Side-chain variation at the interface between an antibody Fv and janus-A

The starting design was an antibody Fv modelled against sex-regulated protein janus-A from Tenebrionidae. It sat across a helix, a strand and neighbouring loops of the target, making contact mainly through its heavy chain. All structures and changes in binding described here were computed, and none was confirmed by measurement.

Target sequence: MSVIPQVADADIDPNGVFKYILIKLTCPNSDGKIEEKNIVRGYASCPYHSDINDKVTEELQNLKSAKTIRDWRTKVLGGGRINHDSEAKNIKVYGYSQGYGKADHEITVEILKKKYCDYNITWSDEGY

Starting design: VH: QITLKESGPTLVKPTQTLTLTCTVSGFSVENSNMHWIRQPPGKALEWLGVINAKDKKNYNAAFMSRLTITKDNSKNQVVLTMNNMDPVDTATYYCARSYAEHYIIRYWGQGTLVTVSS VL: DIQMTQSPSSLSASVGDRVTITCKASQDIKKFLAWYQQKPGKAPKLLIYDATTRKTGVPDRFSGSGYGTDFTFTISSLQPEDIATYFCQQSITPPATFGQGTKLEIK

This is the structural model for those sequences.
């Protein structure tokens, strides 16, 4: 039984080095009870970490307008960078957001391992 | 759609305290850097201060002795309080949202003119 | 505080003209310079940030250049709807500081 199944746990670009954010998402479920989970988002098209948050806000608002979810609340828990190499099946999570702070990359890696279960996924507190 | 709307009094007497409320929709003030900026009639914009996504405040030194900025995340609001108003404080007051990383103002409210006169 | 000196303070041009406005920072601000348009009675709008990057939806006739202390804003072919005051802002360090503006009028 996945929590908030209407919203993907991870959505990141398939290749490259890009900024990412870790978000705590809160939504009522189909019974109206409040559920929450952490989600990962990262896109090369977003030059600032706040651009990622704006894109996620649009995603969630579109789901609400379509009545796929009843409501949503988010808290950005921090950010960093992802290096995604789909040919080598490697993901490295590192760095920080100047505006949001450093995400707990260990949490991000645990989320990514569920989607990229055949990958080598590592994290570092170093870099930007 | 993203909106920011300032509300509060349009006329204030000298020495009184001004309180302005910015109500936003389409984004969360909790995750945002929220600014107050003013423009005296015919003059340059003046940055008053910011409250960031971590609830840290940074005020312009010229105003900091009489300025307070707070958030109410449950109402999605940001509040400006400015004590001891003077006729030179007559201006249009804007709430605004910046990028998280730098002080680039992405969105401005429509503004509210506050006149300070006896 | 970083002072932003903008010139000219006003200018008049014809539709189709190329318009250039300059902005000088009192110290090195690298690329961290934004340009805003403010139409009479309206809130400012962001046109350009990081000296050269147009905000999404801003027409191609608006451009910016510069690095360090000297920056330029250009309208390549002036349109009637471009009547406004234009101003620069350094975005590198608090307090955010603004140029005093350039009032642009159509002849």
């Amino acid at each position: 039984m996945s929590v908030i199944p209407q919203v993907a746990d991870a959505d990141i670009d398939p290749n490259g080095v890009f900024k990412y954010i870790l978000i705590k998402l809160t939504c009522p479920n189909s019974d109206g009870k409040i559920e929450e989970k952490n989600i990962v988002r990262g896109y090369a098209s977003c030059p600032y970490h706040s651009d990622i948050n704006d894109k996620v806000t649009e995603e969630l608002q579109n789901l609400k307008s379509a009545k796929t979810i009843r409501d949503w609340r988010t808290k950005v828990l921090g950010g960093g960078r992802i290096n995604h190499d789909s040919e080598a099946k490697n993901i490295k999570v590192y760095g920080y957001s100047q505006g949001y702070g450093k995400a707990d990359h260990e949490i991000t890696v645990e989320i990514l391992k569920k989607k990229y279960c055949d990958y080598n996924i590592t994290w570092s507190d170093e870099g930007y | 759609q993203i909106t920011l709307k300032e509300s509060g009094p349009t006329l204030v007497k000298p020495t009184q305290t001004l309180t302005l409320t910015c109500t936003v929709s389409g984004f969360s003030v909790e995750n945002s850097n929220m600014h107050w900026i003013r423009q005296p009639p015919g003059k340059a914009l003046e940055w008053l201060g910011v409250i960031n996504a971590k609830d840290k405040k940074n005020y312009n030194a010229a105003f900091m002795s009489r300025l307070t900025i707070t958030k109410d995340n449950s109402k999605n609001q940001v509040v400006l309080t400015m004590n001891n108003m003077d006729p030179v404080d007559t201006a249009t007051y804007y709430c605004a949202r910046s990028y998280a990383e730098h002080y680039i103002i992405r969105y401005w409210g429509q503004g509210t003119l506050v006149t300070v006169s006896s | 505080d970083i002072q932003m000196t903008q010139s000219p303070s006003s200018l008049s041009a014809s539709v189709g003209d190329r318009v250039t406005i300059t902005c000088k920072a009192s110290q090195d601000i690298k690329k961290f310079l934004a340009w805003y348009q403010q139409k009479p009675g309206k809130a400012p709008k962001l046109l350009i940030y990081d000296a050269t990057t147009r905000k999404t939806g801003v027409p191609d006739r608006f451009s910016g250049s510069g690095y360090g202390t000297d920056f330029t804003f250009t309208i390549s072919s002036l349109q009637p709807e471009d009547i406004a005051t234009y101003f620069c802002q350094q975005s590198i360090t608090p307090p955010a500081t603004f140029g005093q503006g350039t009032k642009l009028e159509i002849k």

Binder residues are marked HC (heavy chain) or LC (light chain) and numbered sequentially along each chain; unmarked residues belong to the target. In CDR-H1, HC Asn31 hydrogen-bonded to the strand at Thr74 and Val76, while HC Glu30 lay against Lys75. In CDR-H3, HC Arg97 formed a salt bridge with Asp54 of the helix, HC Ala100 sat against Ser50, Gly99 and Tyr100, and HC Glu101 engaged His49. Both chains gathered around the target's loop residue Tyr48.

The first step was HC S32N, at a CDR-H1 serine with no steady target contact. Where this mutation was made, predicted affinity climbed, and the variant became the running best. The asparagine only grazed Asn53, but HC Tyr99 gained a hydrogen bond to Asp54, while some other contacts lapsed, including a salt bridge from HC Arg106 to that aspartate. The benefit may have come indirectly, from a resettling of CDR-H3.

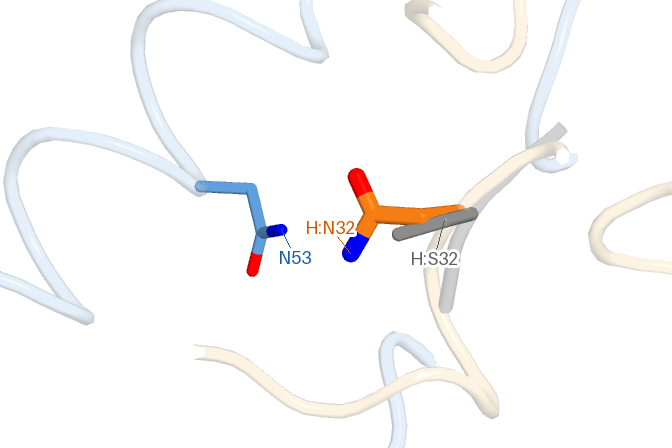
HC S32N beside target Asn53, with the old side chain in gray, the new one in orange and the target in blue. Throughout, dashed lines are the polar contacts of just the one model drawn; the discussion ignores those that don't recur across predictions.

Next came HC A53V in CDR-H2, where the alanine rested on Tyr100. Introducing it increased the computed affinity, and it was carried forward. Valine met the same target ring, and its larger, branched side chain probably covered that nonpolar surface more fully.

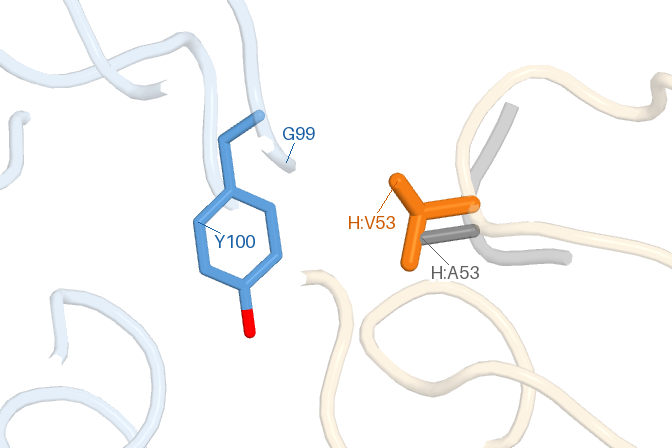
HC A53V with target Gly99 and Tyr100.

HC E30R was then combined with LC D50Y. The glutamate had formed a salt bridge with Lys75, and the CDR-L2 aspartate a hydrogen bond with Tyr48. By prediction, the pair probably left the Fv binding less tightly, and it was set aside. The new tyrosine kept the hydrogen bond and lay against Tyr48, but HC His102 lost its contact there, as did HC Asn31 with Lys75. The arginine put a positive charge against that lysine. Either repulsion or crowding could have been responsible.

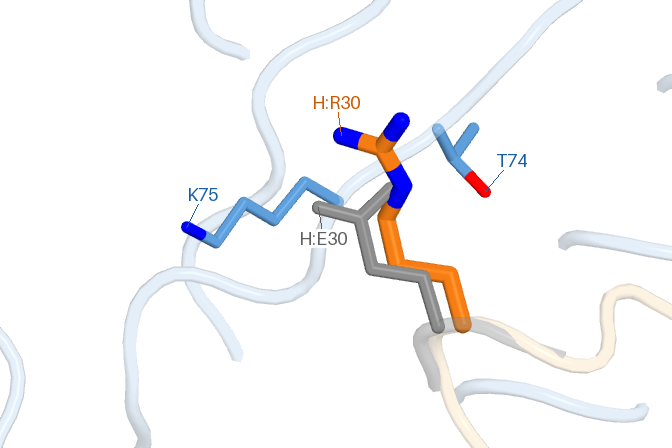
HC E30R with target Thr74 and Lys75.

LC I29V/A96V altered residues in CDR-L1 and CDR-L3, neither in steady contact with the target. For this variant, the modelled interface bound better, and both mutations were kept. Neither valine made a lasting contact either, so the contacts did not explain the gain.

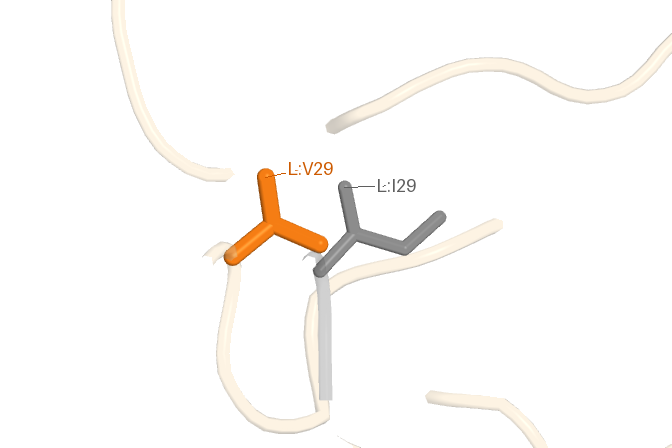
LC I29V, with no target residue close enough to be drawn.

HC E30K/A100R replaced the glutamate, by then paired with Arg73 and Lys75, and the alanine that touched Gly99 and Tyr100 and hydrogen-bonded through its backbone to Ser50. This variant's predicted binding was far weaker than that of the running best, and it was dropped. No reliable pose emerged. Lysine plausibly faced like charges and arginine lacked room, though their effects could not be separated.

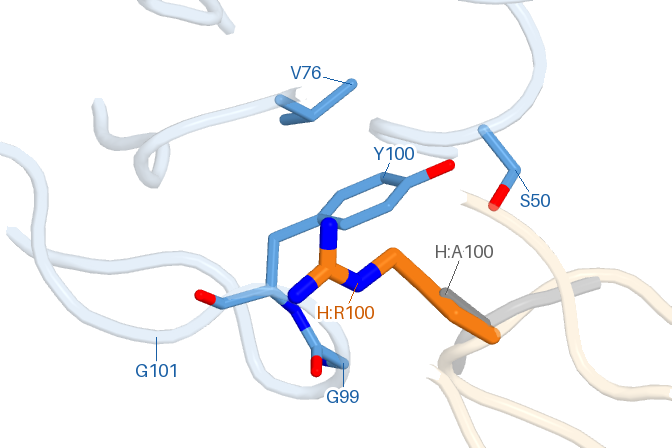
HC A100R laid onto the earlier design's pose, with target Ser50, Val76, Gly99, Tyr100 and Gly101.

HC A100L changed only that alanine, lodged between the helix and the Gly99 loop. In the computational screen, it was predicted to weaken binding greatly, so alanine stayed. Leucine touched the same target residues but lost the backbone hydrogen bond to Ser50, and neighbouring HC Tyr99 lost contacts with Tyr48, Ser50 and Asp51. The site appeared too tight for a larger side chain, which likely pushed CDR-H3 away from the helix.

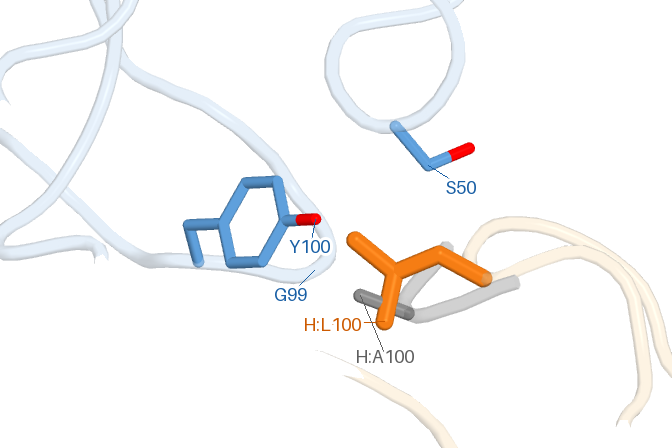
HC A100L with target Ser50, Gly99 and Tyr100.

HC N31L/R97H exchanged the asparagine bonded to the target strand and the arginine paired with Asp54. Where these mutations were made, predicted affinity fell steeply, and neither was retained. The variant could not be placed with confidence. Leucine has no amide to bond with a backbone, and histidine is shorter than arginine and mostly uncharged, so either polar anchor may have failed.

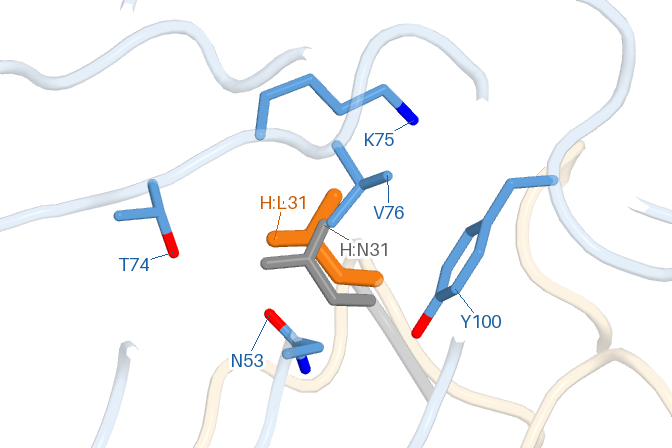
HC N31L laid onto the earlier design's pose, with target Asn53, Thr74, Lys75, Val76 and Tyr100.

The following step joined HC Y99I to LC D50E. The tyrosine had lain against Tyr48, Ser50 and Asp51 and hydrogen-bonded to Asp51 and Asp54, while the aspartate bonded to Tyr48. Introducing the pair decreased the expected affinity, and the running best stood. Glutamate preserved the bond to Tyr48, whereas isoleucine touched Tyr48 and Ser50 but neither target aspartate. The missing hydroxyl was a plausible cause, though it was not tested alone.

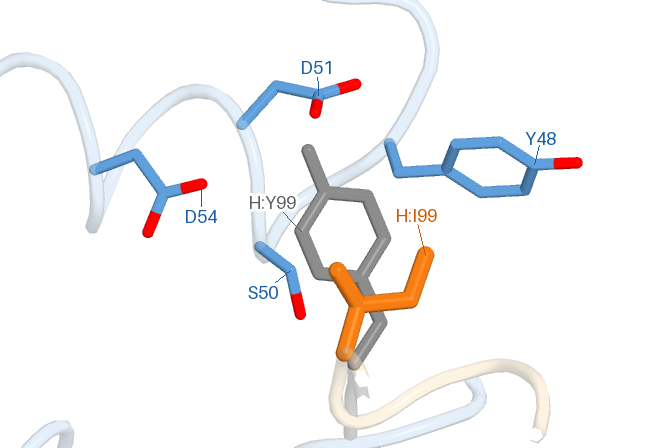
HC Y99I with target Tyr48, Ser50, Asp51 and Asp54.

HC Y99L with LC D50W revisited the same contacts with the helix and Tyr48. This combination probably left the Fv binding far less tightly, according to the prediction, and was discarded. Leucine retained only Ser50, while tryptophan both bonded to and leaned on Tyr48. A reduced hold on the helix may have been compounded by the bulk of the tryptophan.

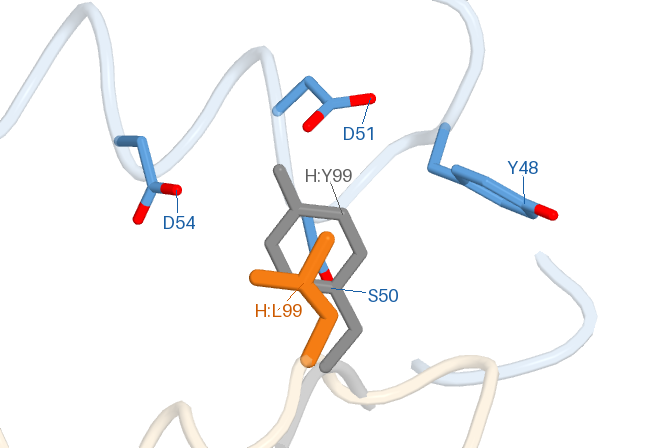
HC Y99L with target Tyr48, Ser50, Asp51 and Asp54.

HC V53Q/E101N replaced the valine on Tyr100 and a glutamate that lay along Tyr48, His49 and Ser50, hydrogen-bonding to the backbone of the latter two and to the serine side chain. For this variant, the computed interface bound far worse, and it was not pursued. Its pose was uncertain. Asparagine may have been too short to keep those bonds, and polar glutamine less suited to the aromatic ring.

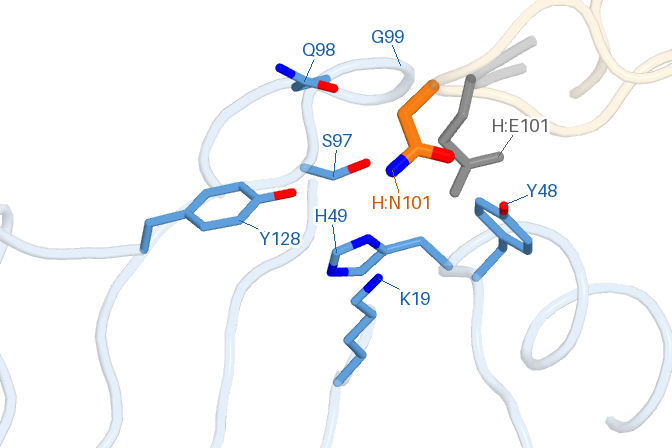
HC E101N with target residues including Tyr48, His49, Ser97 and Gly99.

HC S28D changed a CDR-H1 serine that only brushed Trp72 and Thr74. The variant's predicted binding was on par with that of the running best, which kept its serine. The aspartate nevertheless formed a salt bridge with Arg73 and hydrogen bonds with Thr74. At the rim of the interface, these may only have repaid the cost of stripping water from the charged groups.

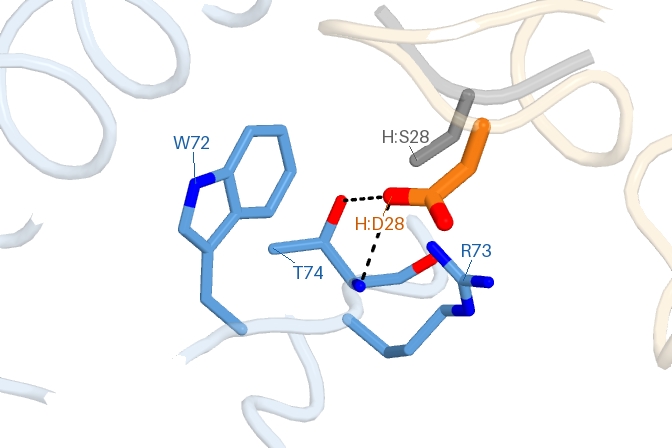
HC S28D with target Trp72, Arg73 and Thr74.

HC Y99W was paired with LC K31E, replacing the tyrosine bonded to Asp51 and Asp54 and a CDR-L1 lysine that skimmed Tyr48. In the screen, the pair was predicted to weaken binding sharply and was left behind. Tryptophan kept the tyrosine's packing and the bond to Asp54 but not that to Asp51, and the glutamate made no steady contact. The lost bond may have mattered, as may the added negative charge near an acidic helix.

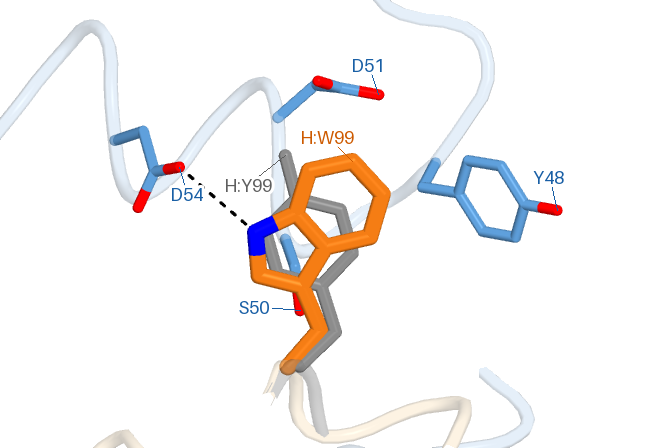
HC Y99W with target Tyr48, Ser50, Asp51 and Asp54.

HC H102Q and LC S91G changed a CDR-H3 histidine resting on Tyr48 and a CDR-L3 serine without steady target contact. Where both were made, modelled affinity rose, and the variant became the running best. The glutamine hydrogen-bonded to Tyr48, which also gained a hydrogen bond from LC Lys31 and contact with LC Phe32. The loops seemed to close more snugly around this target tyrosine, although neither mutation could be credited alone.

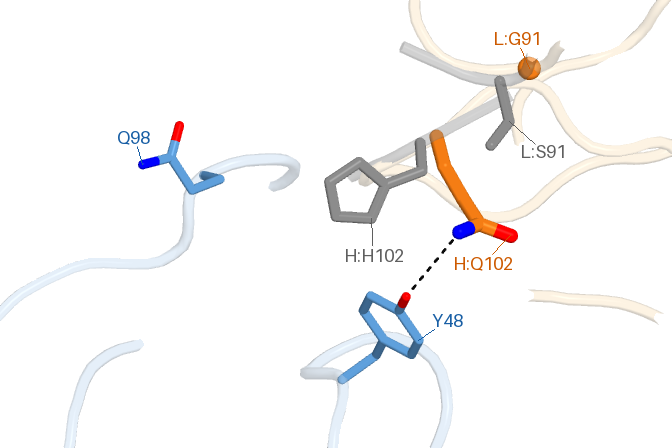
HC H102Q and LC S91G with target Tyr48 and Gln98.

HC N31K/A100L altered the asparagine bonded to Thr74 and Val76 together with the alanine beside Ser50. Introducing them greatly decreased predicted affinity, and both were rejected. No dependable pose was obtained. The leucine had already been very costly alone, so any further harm from the lysine could not be judged.

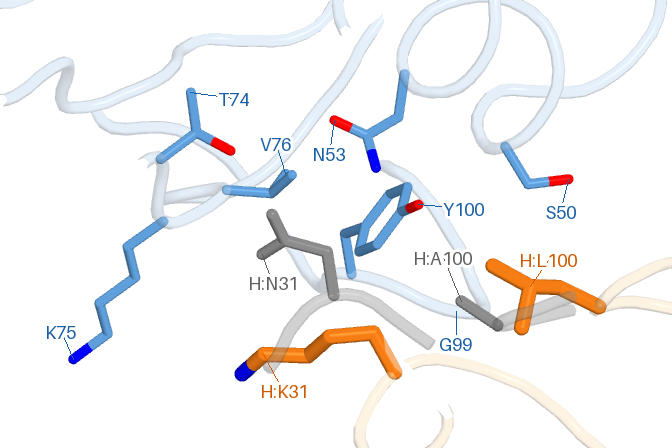
HC N31K/A100L with target residues including Ser50, Thr74, Val76, Gly99 and Tyr100.

HC E30A shortened the glutamate that formed a salt bridge with Lys75. By prediction, it probably left the Fv binding about as tightly, and it was not adopted. Alanine scarcely reached Thr74 and Lys75. Elsewhere, HC Ser28 and the HC Val53 backbone gained hydrogen bonds to these two residues and HC Tyr99 settled against Asp54, while LC Phe32 left Tyr48. The salt bridge thus seemed dispensable, perhaps because these shifts compensated.

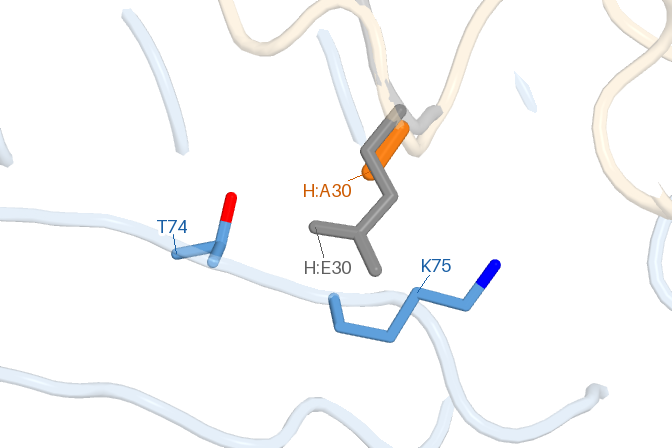
HC E30A with target Thr74 and Lys75.

The best design overall carried HC S32N/A53V/H102Q and LC I29V/S91G/A96V. It was predicted to bind far better than the starting design, and its interface was modelled with confidence.

Final design: VH: QITLKESGPTLVKPTQTLTLTCTVSGFSVENNNMHWIRQPPGKALEWLGVINVKDKKNYNAAFMSRLTITKDNSKNQVVLTMNNMDPVDTATYYCARSYAEQYIIRYWGQGTLVTVSS VL: DIQMTQSPSSLSASVGDRVTITCKASQDVKKFLAWYQQKPGKAPKLLIYDATTRKTGVPDRFSGSGYGTDFTFTISSLQPEDIATYFCQQGITPPVTFGQGTKLEIK

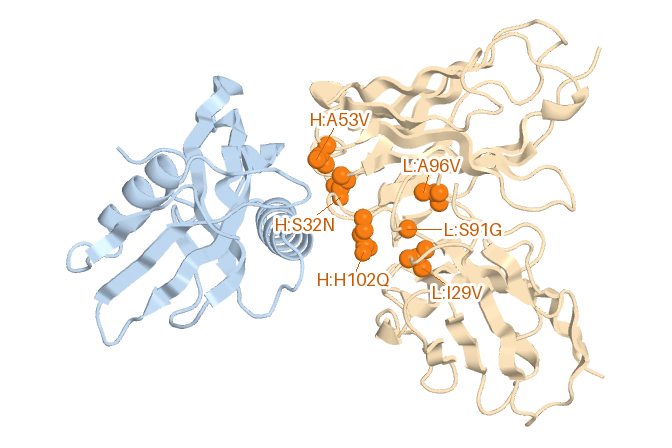
The final complex, with the target in pale blue, the binder in pale orange and side chains that differ from the start as orange spheres.

Taken together, the predictions favoured a polar hold on the target's helix and strand: HC Arg97 opposite Asp54, HC Tyr99 bonding to Asp51 and Asp54, HC Glu101 reaching His49 and Ser50, and the amide of HC Asn31 on the backbone of Thr74 and Val76. Every variant that replaced one of these fared worse, although each also carried a second mutation. Single mutations supported a small alanine at HC position 100, a compact nonpolar valine at HC position 53 against Tyr100, and asparagine at HC position 32. Around Tyr48, the favoured arrangement combined hydrogen bonds from HC Gln102, LC Lys31 and LC Asp50 with the ring of LC Phe32.

The predictions argued most clearly against bulk at HC position 100, and more tentatively against aliphatic residues or tryptophan at HC position 99, large aromatics at LC position 50 and positive charge facing Arg73 and Lys75. Salt bridges to that basic rim offered little expected gain, so the better prospect lay in preserving the central hydrogen bonds and refining the fit around the target's Tyr48 and Tyr100.